# Minibinder edits against a Flavobacterium acyltransferase

Target, a Flavobacterium acyltransferase (possibly one domain of it): MIIKRLKRAKLIFSRHKIAWRWIFLNSIVTPMYSKHLRAFILRKMGSKIAKGVSIYRNCYIWDGSKIEIETGSTIGFKVHLDDRRGIKIGKNVTIASEVMIWTLHHDYNDIHFKAIGAPVIVEDYVWICSRAIILPGVTIGEGAVIASGSVVTKDVAAWTVVGGVPAKKISERERKQYDYTPNEYWIPFV

Starting minibinder: SEIDEFIEDGKINAKKFIKWAKEILAEEGFSESEREEFKSRVKALIKMFNPEVTDEELDKALN

Backbone model:
Amino acid sequence: MIIKRLKRAKLIFSRHKIAWRWIFLNSIVTPMYSKHLRAFILRKMGSKIAKGVSIYRNCYIWDGSKIEIETGSTIGFKVHLDDRRGIKIGKNVTIASEVMIWTLHHDYNDIHFKAIGAPVIVEDYVWICSRAIILPGVTIGEGAVIASGSVVTKDVAAWTVVGGVPAKKISERERKQYDYTPNEYWIPFV
Amino acid sequence: SEIDEFIEDGKINAKKFIKWAKEILAEEGFSESEREEFKSRVKALIKMFNPEVTDEELDKALN
Repeated sequence: MIIKRLKRAKLIFSRHKIAWRWIFLNSIVTPMYSKHLRAFILRKMGSKIAKGVSIYRNCYIWDGSKIEIETGSTIGFKVHLDDRRGIKIGKNVTIASEVMIWTLHHDYNDIHFKAIGAPVIVEDYVWICSRAIILPGVTIGEGAVIASGSVVTKDVAAWTVVGGVPAKKISERERKQYDYTPNEYWIPFV
Repeated sequence: SEIDEFIEDGKINAKKFIKWAKEILAEEGFSESEREEFKSRVKALIKMFNPEVTDEELDKALN
């Protein structure tokens, strides 16, 4: 009886911490108008946000401590960042509005509905178009393009354009020495 | 993470949270409008969990 009470108390305490973290991130941090404050607070939480990165307003963030973003990259409005197993974003990446990145899901064959997950890695010069969904454990290779509304279930090779549900190769991106910086085109005051 | 320490028994520990917020407000490189935006959001969150606290009390504590 006492051991069951202690286990229940730990579970309730853990749920309150999760709820507080979600409220803090998604009611305080991500809706702020200052992108400098958003990035600063995420760094204080443990995320590694390089200088020259823009994270636009109203993203939904699950953990806030396991996001890494290299210089020049932009994260669009209302992007869903499930960083519970880690998200790594390279240099000069464009993640368009309403993209979803997941790093945790459940094993539907497990009798206990066990949570499983793996990090998502997005390499340099990748362009993820609006409303694409990236599943746990995916690596998106350098220079790849993910078409709008796609569901990416497997790794994407470098310099490949994929689309659809599930996403499949539709073309190649020309291998050039691209020198653009997505953050260079940021919108002030948002 | 520090922010997990501000919740105790389903309530915000306002003293710990205000202390942390003042450290942010003291950081160099933020404009006055950025500081005011941060203050406003901190006050709103504290009032959500402690509705009896007034804006006057919070302004005093954060300054």

All structures and binding effects described here were computed, not measured.

## Helix 3 and the adjoining loop

The first mutant, E37I with R41I, was predicted to bind far less avidly than the starting design. Both original helix 3 residues had hydrogen-bonded to the backbone of a target loop, E37 at Y33 and S34, and R41 at P31. Isoleucine side chains cannot form such bonds, which may explain why the mutant had no reliable pose.

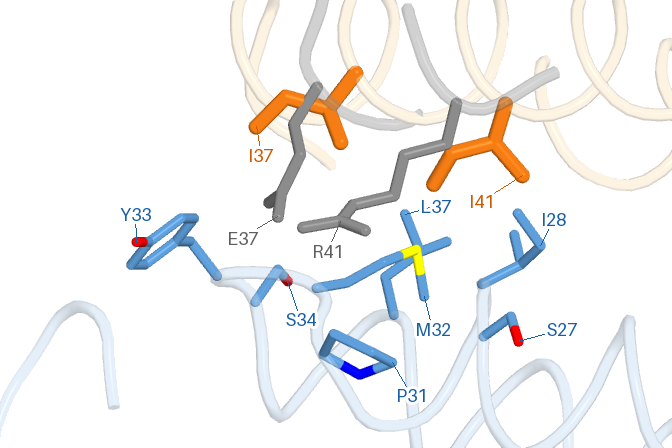
Binder edits E37I and R41I near target P31, M32, Y33 and S34, with old side chains gray, new ones orange and target residues blue. In every panel, a dashed line is a polar contact in that particular model; the discussion ignores those that don't recur across predictions.

Carrying F30E and F38E, the binder formed a far weaker modelled interaction than the starting design. Its loop residue F30 had rested on target H36, L37 and F40, and F38 of helix 3 on target I41. No dependable complex emerged, perhaps because at least one glutamate put charge against a nonpolar surface.

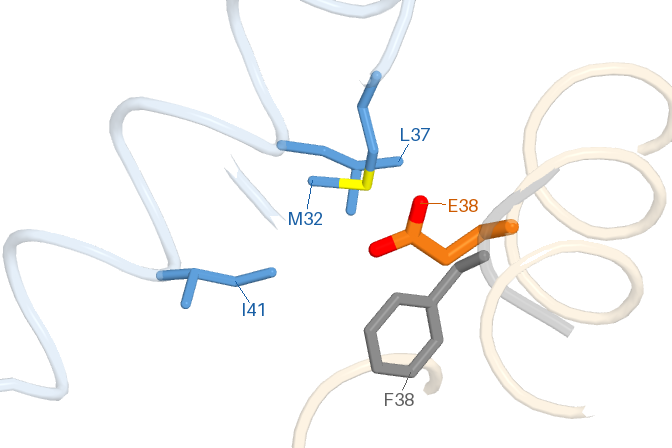
F38E, overlaid on the earlier pose, near target M32, L37 and I41.

## Contacts around target W20, F24 and Y33

With E5K and W20Y adopted, the target was expected to be held more weakly, so the starting sequence remained the working design. Binder E5 in helix 1 had no consistent partner, while binder W20 in helix 2 had lain against target F24 and K44. The mutant's placement was uncertain, and either the charge reversal or the smaller ring could have been responsible.

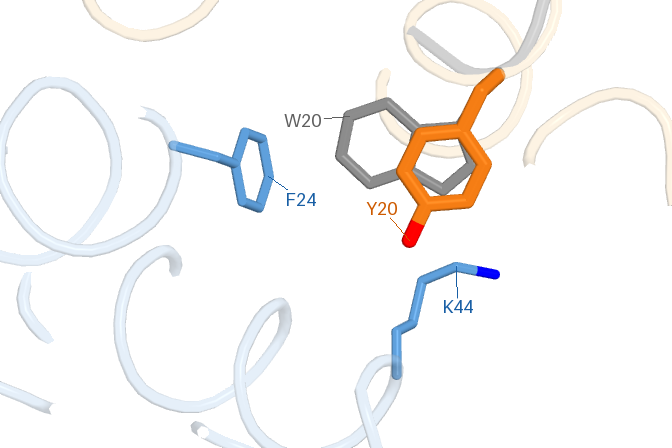
Binder W20Y, overlaid on the earlier pose, near target F24 and K44.

The mutant combining I7M and E37D was predicted to bind more avidly, and it became the working design. In the loop after helix 1, M7 kept the contact with target W20 and exchanged target K17 for H16. The shorter D37 kept the hydrogen bond to the target backbone at Y33 but not at S34. Elsewhere, binder F38 gained target I28 and M32, while binder W20 lost target K44 and binder E34 lost target L37. Either edit may have improved the fit.

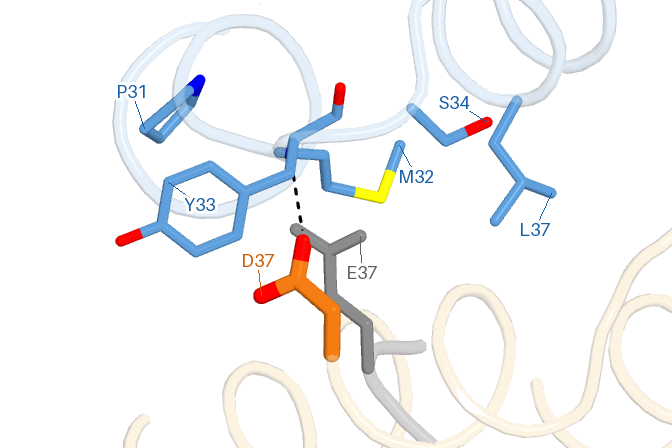
E37D beside target M32, Y33 and S34.

With I12F, the computed interaction roughly matched that of the working design, and I12 was retained. Both side chains at this loop position touched target W20, suggesting that a ring offered little beyond what isoleucine supplied.

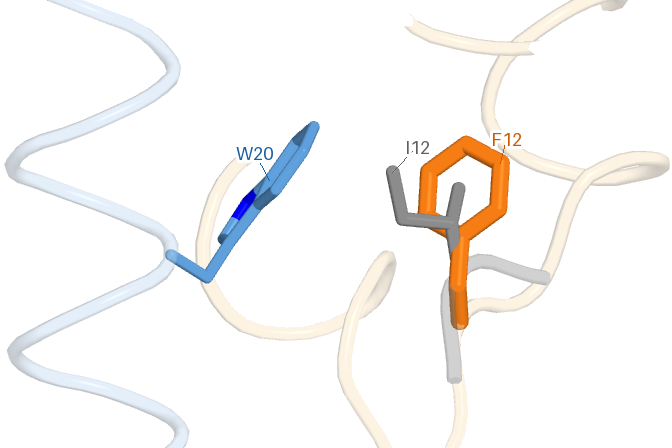
I12F beside target W20.

Adopting F17L was predicted to loosen the hold on the target. In helix 2, F17 had spanned target W20 and F24, whereas leucine reached only W20. The broad ring probably suited this aromatic pair better, and it stayed.

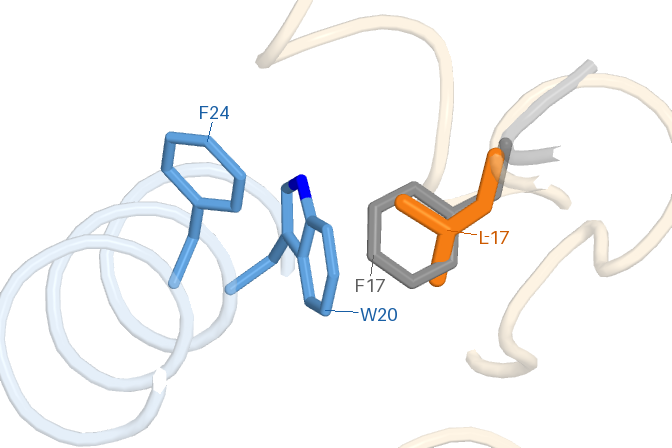
F17L beside target W20 and F24.

The mutant with W20L and R41M was expected to bind far less avidly than the working design, and it could not be placed with confidence. Binder W20 had covered target F24 and I41, while binder R41 had lain along target I28, P31 and M32. Losing the large ring, arginine's hydrogen bond to P31, or both may have caused the drop.

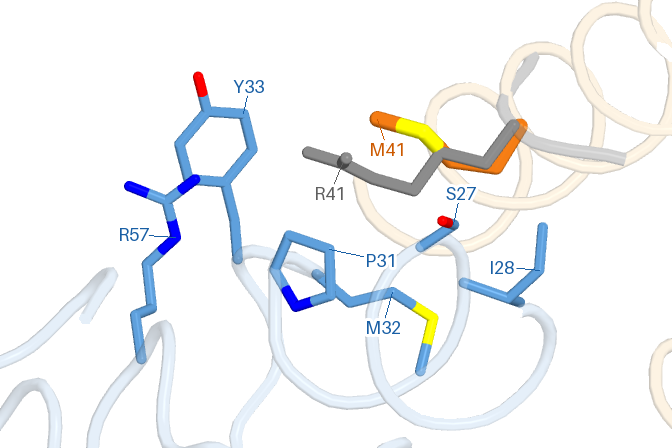
R41M, overlaid on the earlier pose, near target I28, P31, M32 and R57.

Carrying D4Y and I12M, the binder made a far weaker predicted interaction. Y4 in helix 1 still touched target R21 but lacked the salt bridge that D4 had made, and M12 met target W20 as isoleucine had. Binder M7 also lost target H16, and binder I24 lost target K44. The missing charge pair was a plausible cause, though neither edit was tried alone.

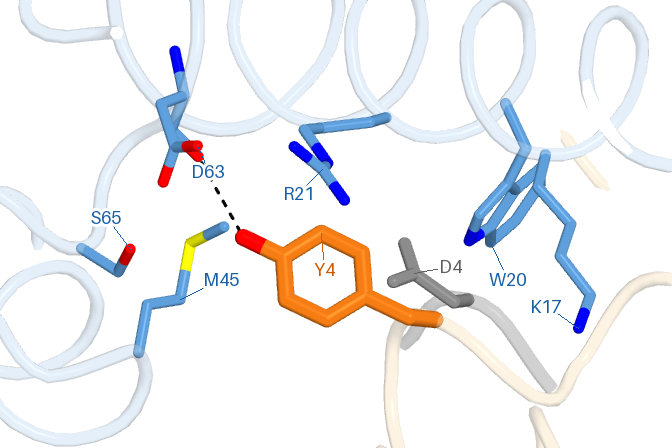
D4Y near target K17, W20 and R21.

## The helical faces and their rim

With I24Y and E34S adopted, the target was expected to be held far more weakly. I24 in helix 2 had nestled against target F40 and K44, and E34 in helix 3 had hydrogen-bonded to target S34. No trustworthy pose was found, possibly because tyrosine crowded the site or serine fell short of its partner.

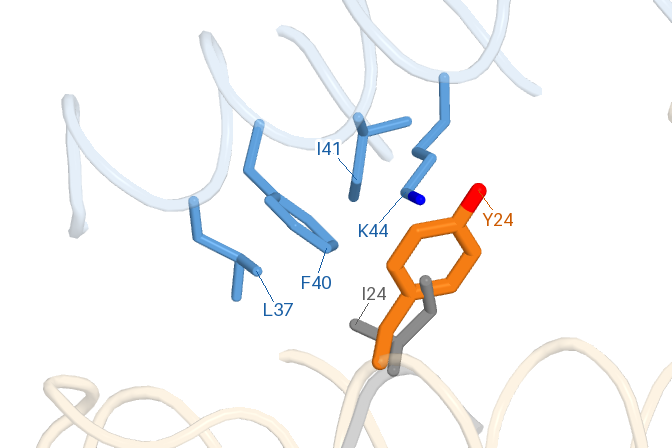
I24Y among target L37, F40, I41 and K44.

The mutant pairing L45I with F49I, both in helix 3, was predicted to bind far less avidly. L45 had touched target W20, I23 and I28, but I45 kept only I28. F49 had grazed target I23, whereas I49 met target W20. Binder I3 lost its backbone hydrogen bond to that tryptophan, and binder F6 lost contact with it. These shifts apparently outweighed gains such as a salt bridge from binder E2 to target K44.

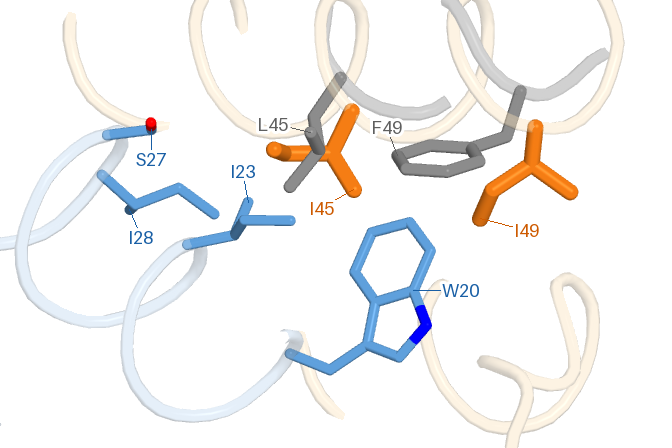
L45I and F49I near target W20, I23, S27 and I28.

With E5W alone, the modelled interaction was far weaker than that of the working design. Binder E5 had made no lasting contact and the mutant had no settled pose, so the contacts did not explain the loss.

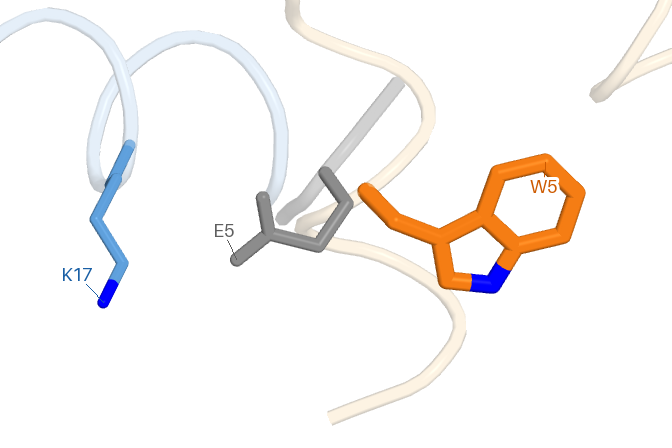
E5W near target K17.

## The target surface from F24 to M45

Adopting F30D was predicted to tighten the hold on the target, and the edit joined the working design. F30 had leaned on target H36, L37 and F40, while D30 kept L37 and hydrogen-bonded to target S34 and H36. Binder I24 gained target L37 and I41, although binder E34 lost its hydrogen bond and binder F38 lost some packing. The site seemed to suit a short hydrogen-bond acceptor, so the earlier loss with F30E and F38E may have reflected glutamate's extra length or the change at position 38.

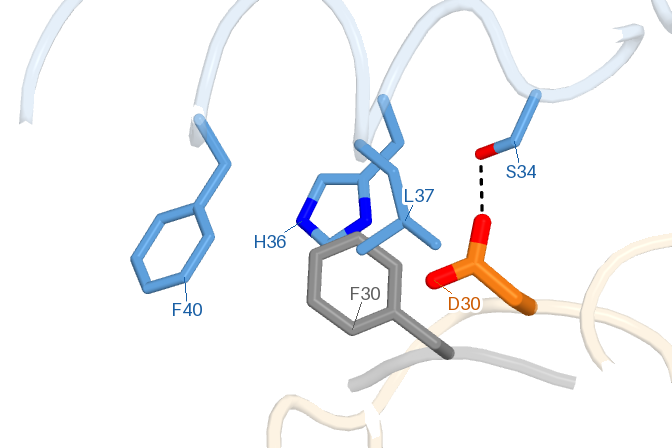
F30D beside target S34, H36, L37 and F40.

The I3Y mutant was predicted to bind less avidly than this new working design. In helix 1, Y3 preserved the backbone hydrogen bond to target W20 and the contacts with target F24 and M45, and it also reached target K44. Nothing in these contacts accounted for the decline.

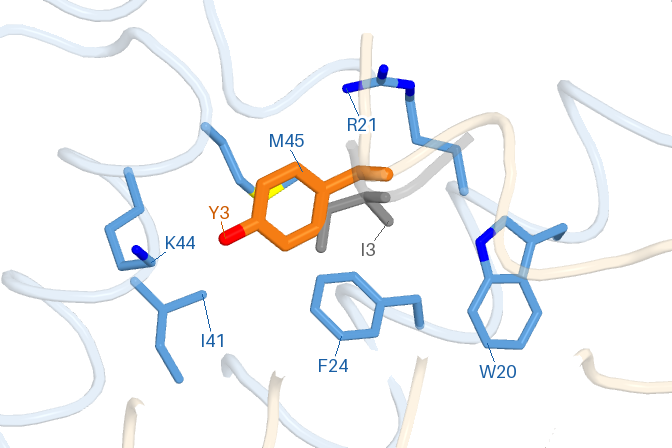
I3Y near target W20, F24, K44 and M45.

Carrying I24V and L45A, the binder formed a stronger computed interaction, and both edits were kept. V24 retained target L37, F40 and I41 but released K44, and A45 retained target W20 but released I23 and I28. Binder S1 gained a hydrogen bond to target R21, while binder M7 and W20 reached target K17 and K44, respectively. Smaller side chains may have let the helices settle better, but neither edit could be credited alone.

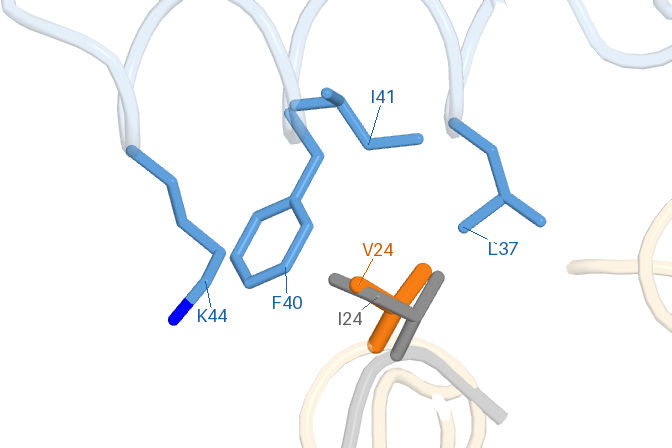
I24V among target L37, F40, I41 and K44.

With V24Y adopted, the target was expected to be held far more weakly. Valine had fitted against target L37, F40 and I41, and the mutant lacked a credible pose. Together with the earlier mutant containing I24Y, this suggested too little room for tyrosine.

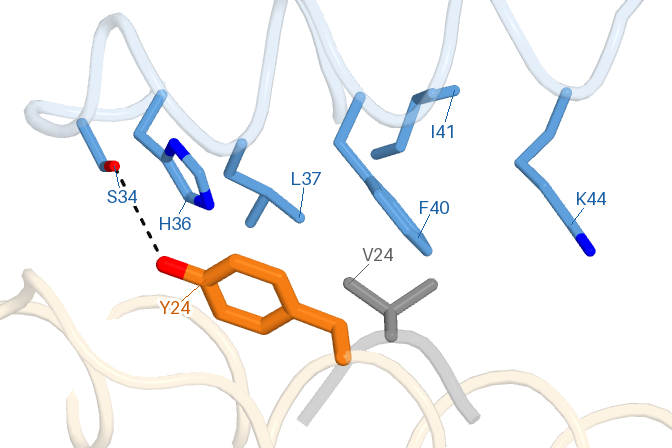
V24Y near target H36, L37, F40 and I41.

The F17Y mutant was predicted to bind far less avidly than the working design, and its position on the target was unresolved. F17 had sat against target W20, F24 and I28. Tyrosine adds only a hydroxyl, which this nonpolar patch probably could not accommodate.

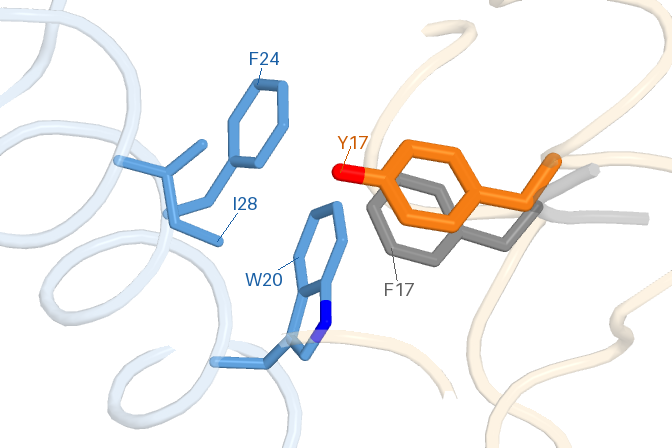
F17Y beside target W20, F24 and I28.

## The whole interface

The best design carried I7M, I24V, F30D, E37D and L45A, and was predicted to bind far better than the starting design.

Final minibinder: SEIDEFMEDGKINAKKFIKWAKEVLAEEGDSESEREDFKSRVKAAIKMFNPEVTDEELDKALN

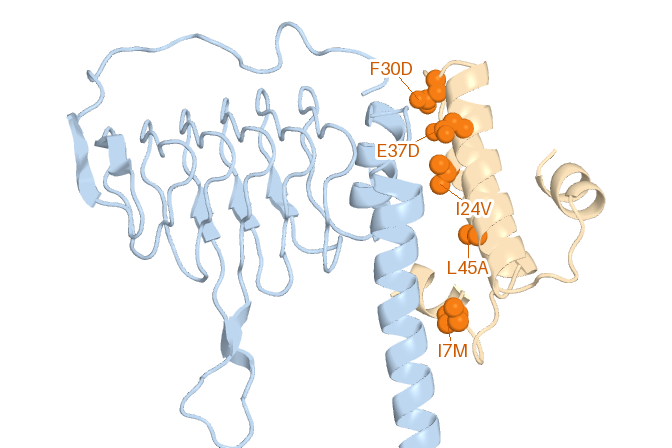
The final complex, with the target pale blue, the binder pale orange and side chains that differ from the start as orange spheres.

The predictions favored a nonpolar center over target W20, F24 and I28, built from binder I3, F6, M7, I12, F17 and W20. They put phenylalanine ahead of both leucine and tyrosine at position 17, while position 12 accepted isoleucine or phenylalanine. Small nonpolar side chains at positions 24 and 45 were favored as a pair.

Around that center, the favored design matched polar groups to partners: binder D30 to target S34 and H36, binder D37 and R41 to the target backbone at Y33 and P31, and binder D4, E5 and E23 to target R21, K17 and K44, respectively. The predictions argued against tyrosine at binder positions 3, 17 and 24, and against tryptophan at position 5. On the less certain evidence of paired edits, they also discouraged replacing binder D4, W20, F38 or R41.